Target, a cupin from Pseudomonadota: MDTLLQTDSAWDGAPYANYPSGRPEISVLRITVPAHSVLPWHTHPMPNAGYVLSGTITVEKPDGEKRTVNAGDVLPETVGSVHRGVTGDSPVTLIVFYAGSKGMPLSQRR

Starting antibody Fv, with each chain numbered sequentially: VH: QVQLQESGPGLVAPSQSLSITCTVSGFSVSTNIMNWVRQPPGKGLEWLGMIDPIGDKLYNSALKSRLSISKDNSKSQVFLKMNSLHTDDTARYYCARETDYGLDYWGQGTTVTVSS VL: DIVLTQSPASLSASVGETVTITCRASGNIDNELAWYQQKQGKSPQLLVYYASNLFDGVPSRFSGSGSGTQYSLKINSLQPDDFGSYYCQHDYDPSTFGGGTKLEIK

Every structure and outcome here is a prediction, and none rests on a binding measurement.

## Design 1: heavy-chain 31, light-chain 93

The changes are T to S at heavy-chain position 31 (CDR-H1) and D to G at light-chain position 93 (CDR-L3). Predicted affinity increases over the starting design, and this becomes the baseline.

Heavy-chain S31 keeps threonine's contact with target S37 but not with H36. Light-chain D93 lies against target R109, whereas G93 forms a backbone-to-backbone hydrogen bond with R110, perhaps helped by glycine's flexibility. Elsewhere, light-chain D91 gains a salt bridge to target R109, heavy-chain S30 meets target P34, and heavy-chain D100 loses its hydrogen bond to target W41. Neither change can be credited alone.

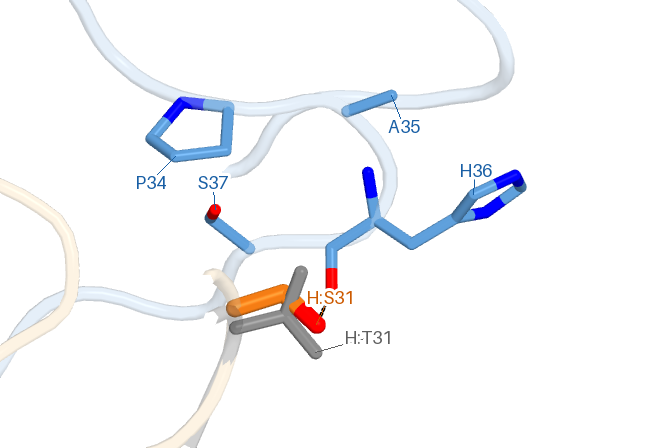
T to S at heavy-chain position 31, with the old side chain gray, the new one orange and target P34, A35, H36 and S37 blue. Here and below, any dashes link polar atoms that lie close in one sampled model; only those that persist from model to model count as bonds in the text.

## Design 2: heavy-chain 53 and 54

CDR-H2 takes P to V at position 53 and I to V at position 54. Predicted affinity decreases sharply, so both are dropped.

In the baseline, heavy-chain P53 rests on target S37 and L39, and I54 fits against the hydrophobic target residues I31, V33 and L39. The variant cannot be placed reliably. Losing proline's rigidity, isoleucine's reach or both may be responsible.

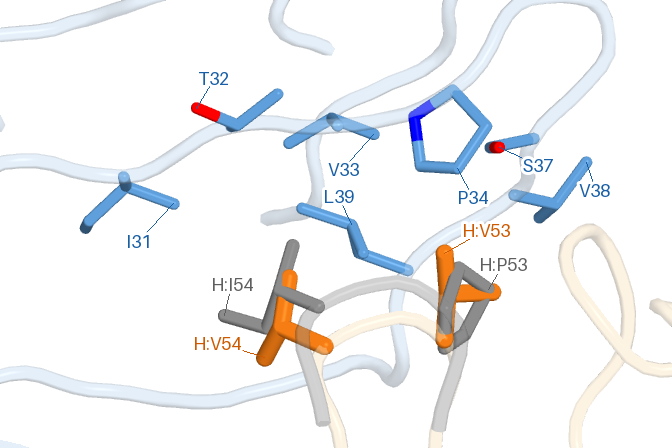
P to V at heavy-chain position 53 and I to V at 54, near target I31, V33, S37 and L39.

## Design 3: heavy-chain 30 and 58

With S to I at position 30 (CDR-H1) and L to P at position 58 (CDR-H2), predicted affinity decreases. The baseline stands.

Heavy-chain I30 contacts target P34 as serine does, and heavy-chain P53 now reaches it too. However, proline at 58 only grazes target R109, where leucine packs against it. That loss, or proline's backbone constraint, is a plausible cause, though the changes are not separated.

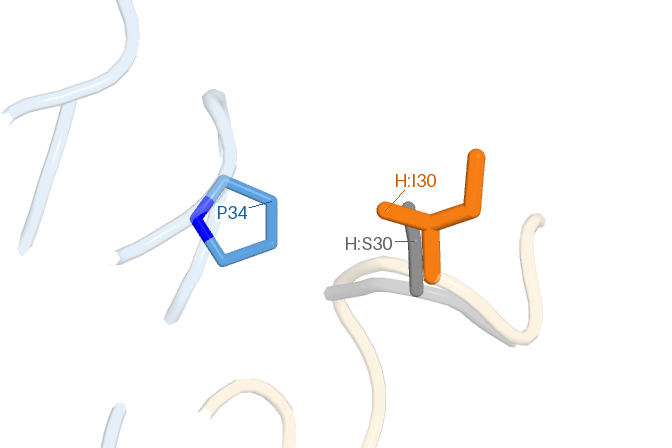
S to I at heavy-chain position 30, beside target P34.

## Design 4: heavy-chain 31

The single change is S to D at position 31. It brings a large decrease in predicted affinity and is discarded.

Heavy-chain S31 sits against target S37, while the aspartate variant has no dependable binding pose. Since serine and threonine both fit here, the likely difficulty is holding a charged group close to this target loop.

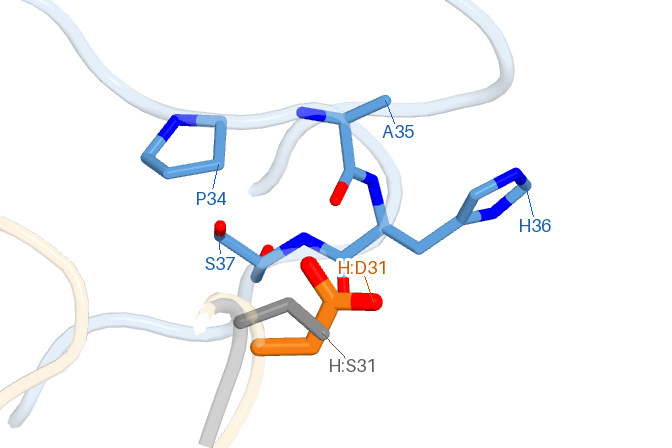
S to D at heavy-chain position 31, overlaid on the baseline pose near target H36 and S37.

## Design 5: heavy-chain 33

Changing I to A at position 33 (CDR-H1) decreases predicted affinity steeply, and isoleucine stays.

Heavy-chain I33 packs against the ring of target P40. With alanine, no convincing complex emerges. A lone methyl group is probably too short to maintain this nonpolar contact.

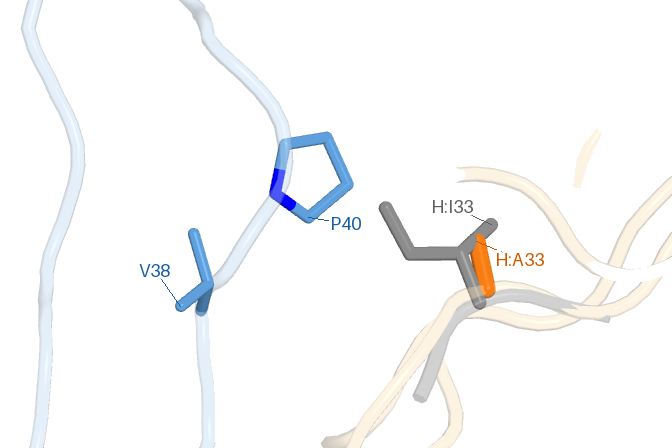
I to A at heavy-chain position 33, overlaid on the baseline pose beside target V38 and P40.

## Design 6: light-chain 91

This design changes D to G at position 91 (CDR-L3). Predicted affinity increases, and G91 joins the baseline.

The aspartate's salt bridge with target R109 disappears, and glycine only brushes target R110, so the contacts do not explain the gain. Heavy-chain E98 also pairs with R109, and a second carboxylate may not repay the cost of shedding its water.

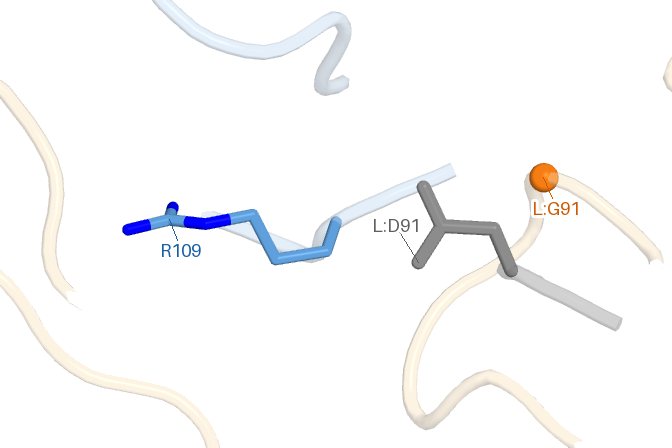
D to G at light-chain position 91, beside target R109.

## Design 7: heavy-chain 56

After a change of D to M at position 56 (CDR-H2), predicted affinity is about the same. The baseline keeps aspartate.

Heavy-chain D56 has no lasting contact with the target, and the longer methionine just reaches target S107. Such a marginal contact probably buries too little surface to matter.

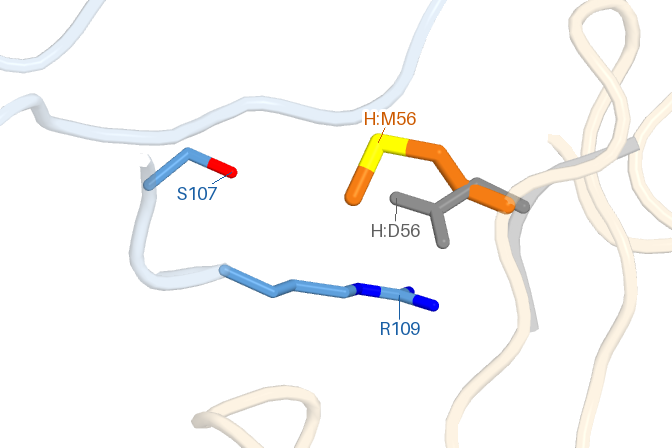
D to M at heavy-chain position 56, near target S107 and R109.

## Design 8: heavy-chain 54 and 56

Here I to L at position 54 is paired with D to Y at position 56. A large decrease in predicted affinity follows, and neither is kept.

The variant has no trustworthy pose to inspect. Leucine branches differently from isoleucine and may fit poorly against target I31, V33 and L39. Alternatively, the bulky tyrosine may interfere at a position that previously made no steady contact.

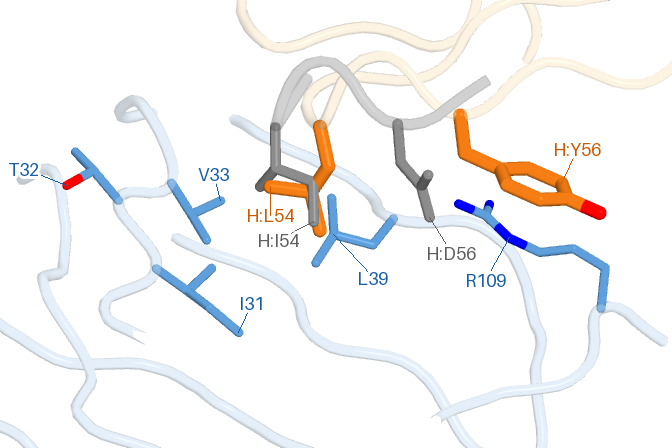
I to L at heavy-chain position 54 and D to Y at 56, with target I31, V33, L39 and R109.

## Design 9: heavy-chain 30 and 54

The changes are S to L at position 30 and I to W at position 54. Predicted affinity decreases, leaving the baseline in place.

Heavy-chain L30 packs against target P34, which serine only skims in the current baseline. Heavy-chain W54 leaves the hydrophobic patch for target H42, H44 and S107, and hydrogen-bonds to target Y98. The whole pose shifts: CDR-H2 picks up contacts with target P105 and S107, while heavy-chain S31 and P53 lose target S37. Tryptophan may be too large for the original site, and the new contacts apparently do not compensate.

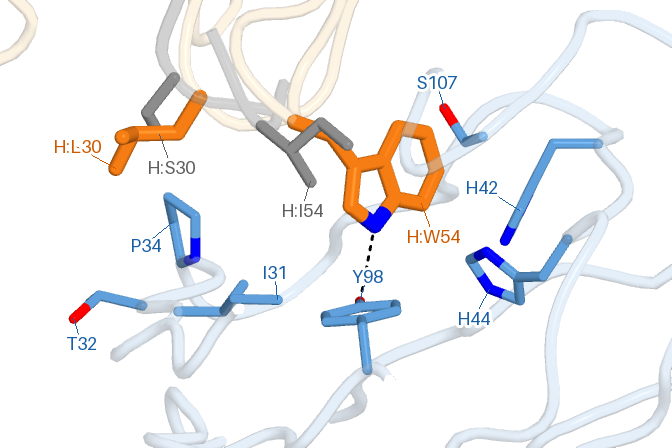
I to W at heavy-chain position 54 and S to L at 30, with the baseline binder overlaid on the new pose near target P34, H42, H44, Y98 and S107.

## Design 10: heavy-chain 30, light-chain 93

Combining S to N at heavy-chain position 30 with G to L at light-chain position 93 decreases predicted affinity. Both are set aside.

Heavy-chain N30 makes fuller contact with target P34. Light-chain L93 retains the backbone hydrogen bond to target R110 and leans on R109, while heavy-chain L58 loses its own contact with that arginine. The two leucines may compete for it, although an effect of N30 cannot be excluded.

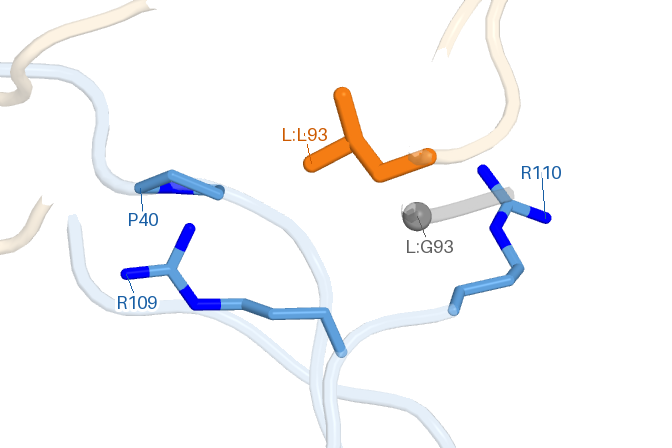
G to L at light-chain position 93, with target P40, R109 and R110.

## Design 11: heavy-chain 30, light-chain 92

This design pairs S to N at heavy-chain position 30 with Y to F at light-chain position 92 (CDR-L3). Predicted affinity hardly moves, and neither is adopted.

Heavy-chain N30 again meets target P34. Light-chain F92 lies against target R110 as tyrosine does, though without tyrosine's backbone hydrogen bond to it. This suggests that the aromatic ring matters more than the hydroxyl.

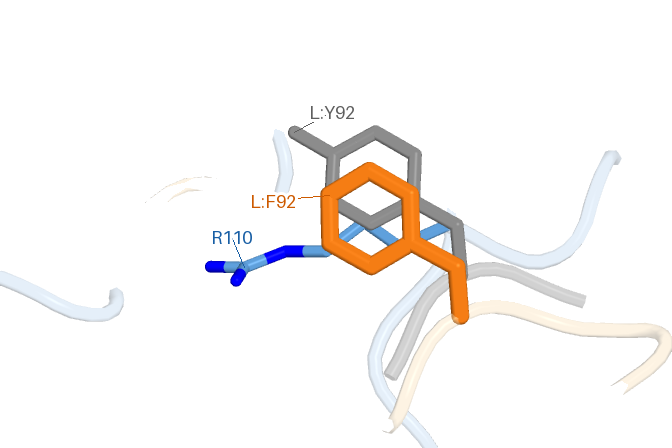
Y to F at light-chain position 92, beside target R110.

## Design 12: heavy-chain 55, light-chain 32

With G to E at heavy-chain position 55 (CDR-H2) and E to R at light-chain position 32 (CDR-L1), predicted affinity increases. Both enter the baseline.

Heavy-chain position 55 has no persistent target contact before or after. Light-chain E32 packs against target R110 and forms a salt bridge with it, whereas R32 hydrogen-bonds to its backbone. Light-chain G93 loses its own backbone bond to R110. Because R110 ends the target chain shown, a positive side chain may suit its terminal backbone oxygens, but the gain cannot be assigned to either change.

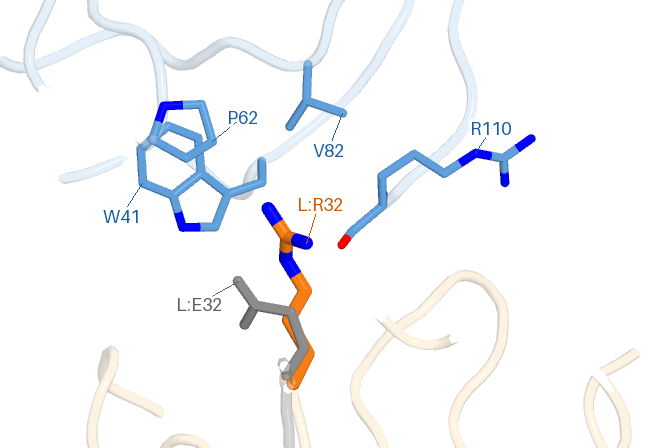
E to R at light-chain position 32, with target W41, P62, V82 and R110.

## Design 13: heavy-chain 33

A change of I to V at position 33 leaves predicted affinity essentially level, so isoleucine is retained.

Valine preserves the contact with target P40, and heavy-chain Y101 gains contacts with target W41, R109 and R110 without a net benefit. A slightly smaller branched side chain appears sufficient here, unlike alanine.

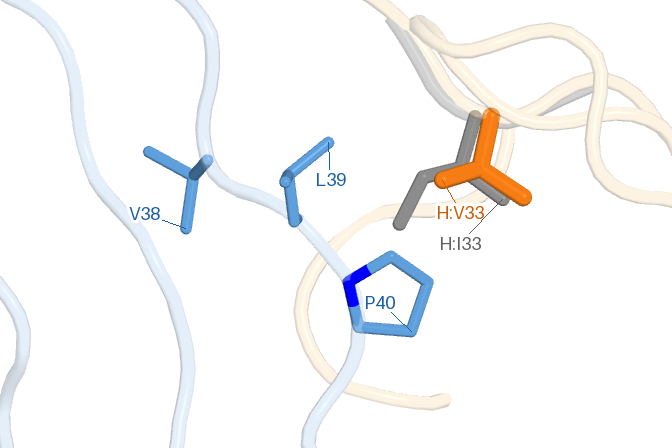
I to V at heavy-chain position 33, beside target V38, L39 and P40.

## Design 14: heavy-chain 99, light-chain 91

The changes are T to S at heavy-chain position 99 (CDR-H3) and G to D at light-chain position 91. Predicted affinity is roughly unchanged, and the baseline stays.

Neither residue at heavy-chain 99 engages the target steadily. Light-chain D91 restores the salt bridge to target R109, again with no evident advantage. Design 6 would suggest a penalty, which the accompanying serine or the changes from design 12 may offset.

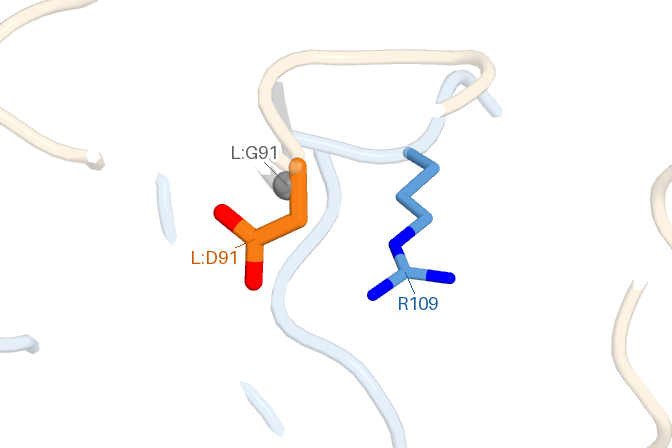
G to D at light-chain position 91, beside target R109.

## Design 15: heavy-chain 33

The change is I to W at position 33. Predicted affinity decreases greatly, and tryptophan is not carried forward.

The variant cannot be positioned with confidence. The indole is probably too bulky for the space beside target P40, where isoleucine and valine both fit.

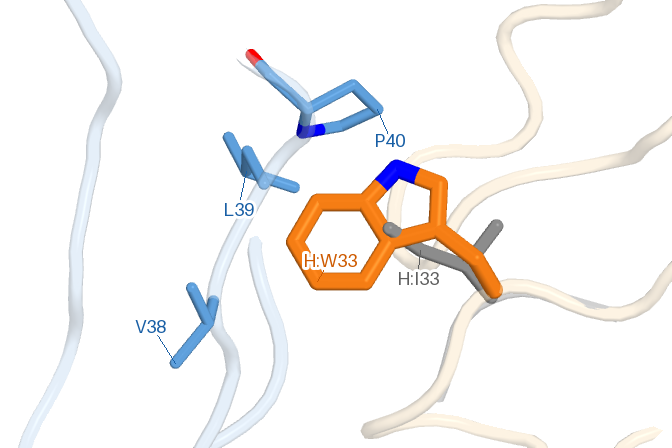
I to W at heavy-chain position 33, overlaid on the baseline pose near target V38, L39 and P40.

## The final design and what the predictions favor

Design 12 is the best overall, with a large increase in predicted affinity over the start. Its heavy chain carries T to S at position 31 and G to E at 55. Its light chain carries E to R at position 32 and D to G at both 91 and 93.

Final sequence: VH: QVQLQESGPGLVAPSQSLSITCTVSGFSVSSNIMNWVRQPPGKGLEWLGMIDPIEDKLYNSALKSRLSISKDNSKSQVFLKMNSLHTDDTARYYCARETDYGLDYWGQGTTVTVSS VL: DIVLTQSPASLSASVGETVTITCRASGNIDNRLAWYQQKQGKSPQLLVYYASNLFDGVPSRFSGSGSGTQYSLKINSLQPDDFGSYYCQHGYGPSTFGGGTKLEIK

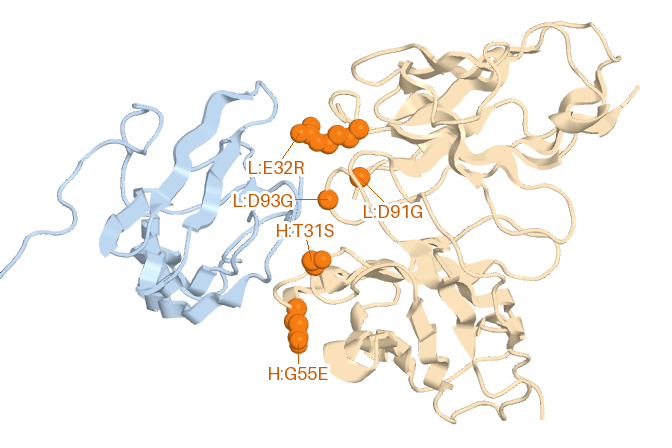
The final complex, with the target pale blue, the binder pale orange and side chains that differ from the start as orange spheres.

The predictions favor closely sized nonpolar side chains on the heavy chain: isoleucine or valine at 33 against target P40, proline at 53 against target S37 and L39, and isoleucine at 54 against target I31, V33 and L39. A small, neutral residue suits heavy-chain 31, beside target S37.

Target arginines anchor the rest of the modelled interface. Heavy-chain E98 and D100 form salt bridges with target R109 and R84 respectively, though neither is varied, and heavy-chain L58 lies against R109. On the light chain, the favored combination is an aromatic ring at 92 against target R110, R32 and G93 hydrogen-bonding to the backbone of target R110 and R109 respectively, and glycine at 91.

The predictions argue against aspartate at heavy-chain 31 and very small or very large residues at heavy-chain 33. Replacing heavy-chain P53, I54 or L58, or putting leucine at light-chain 93, also looks unfavorable, though that evidence comes only from paired changes. An extra contact or salt bridge does not by itself increase predicted affinity.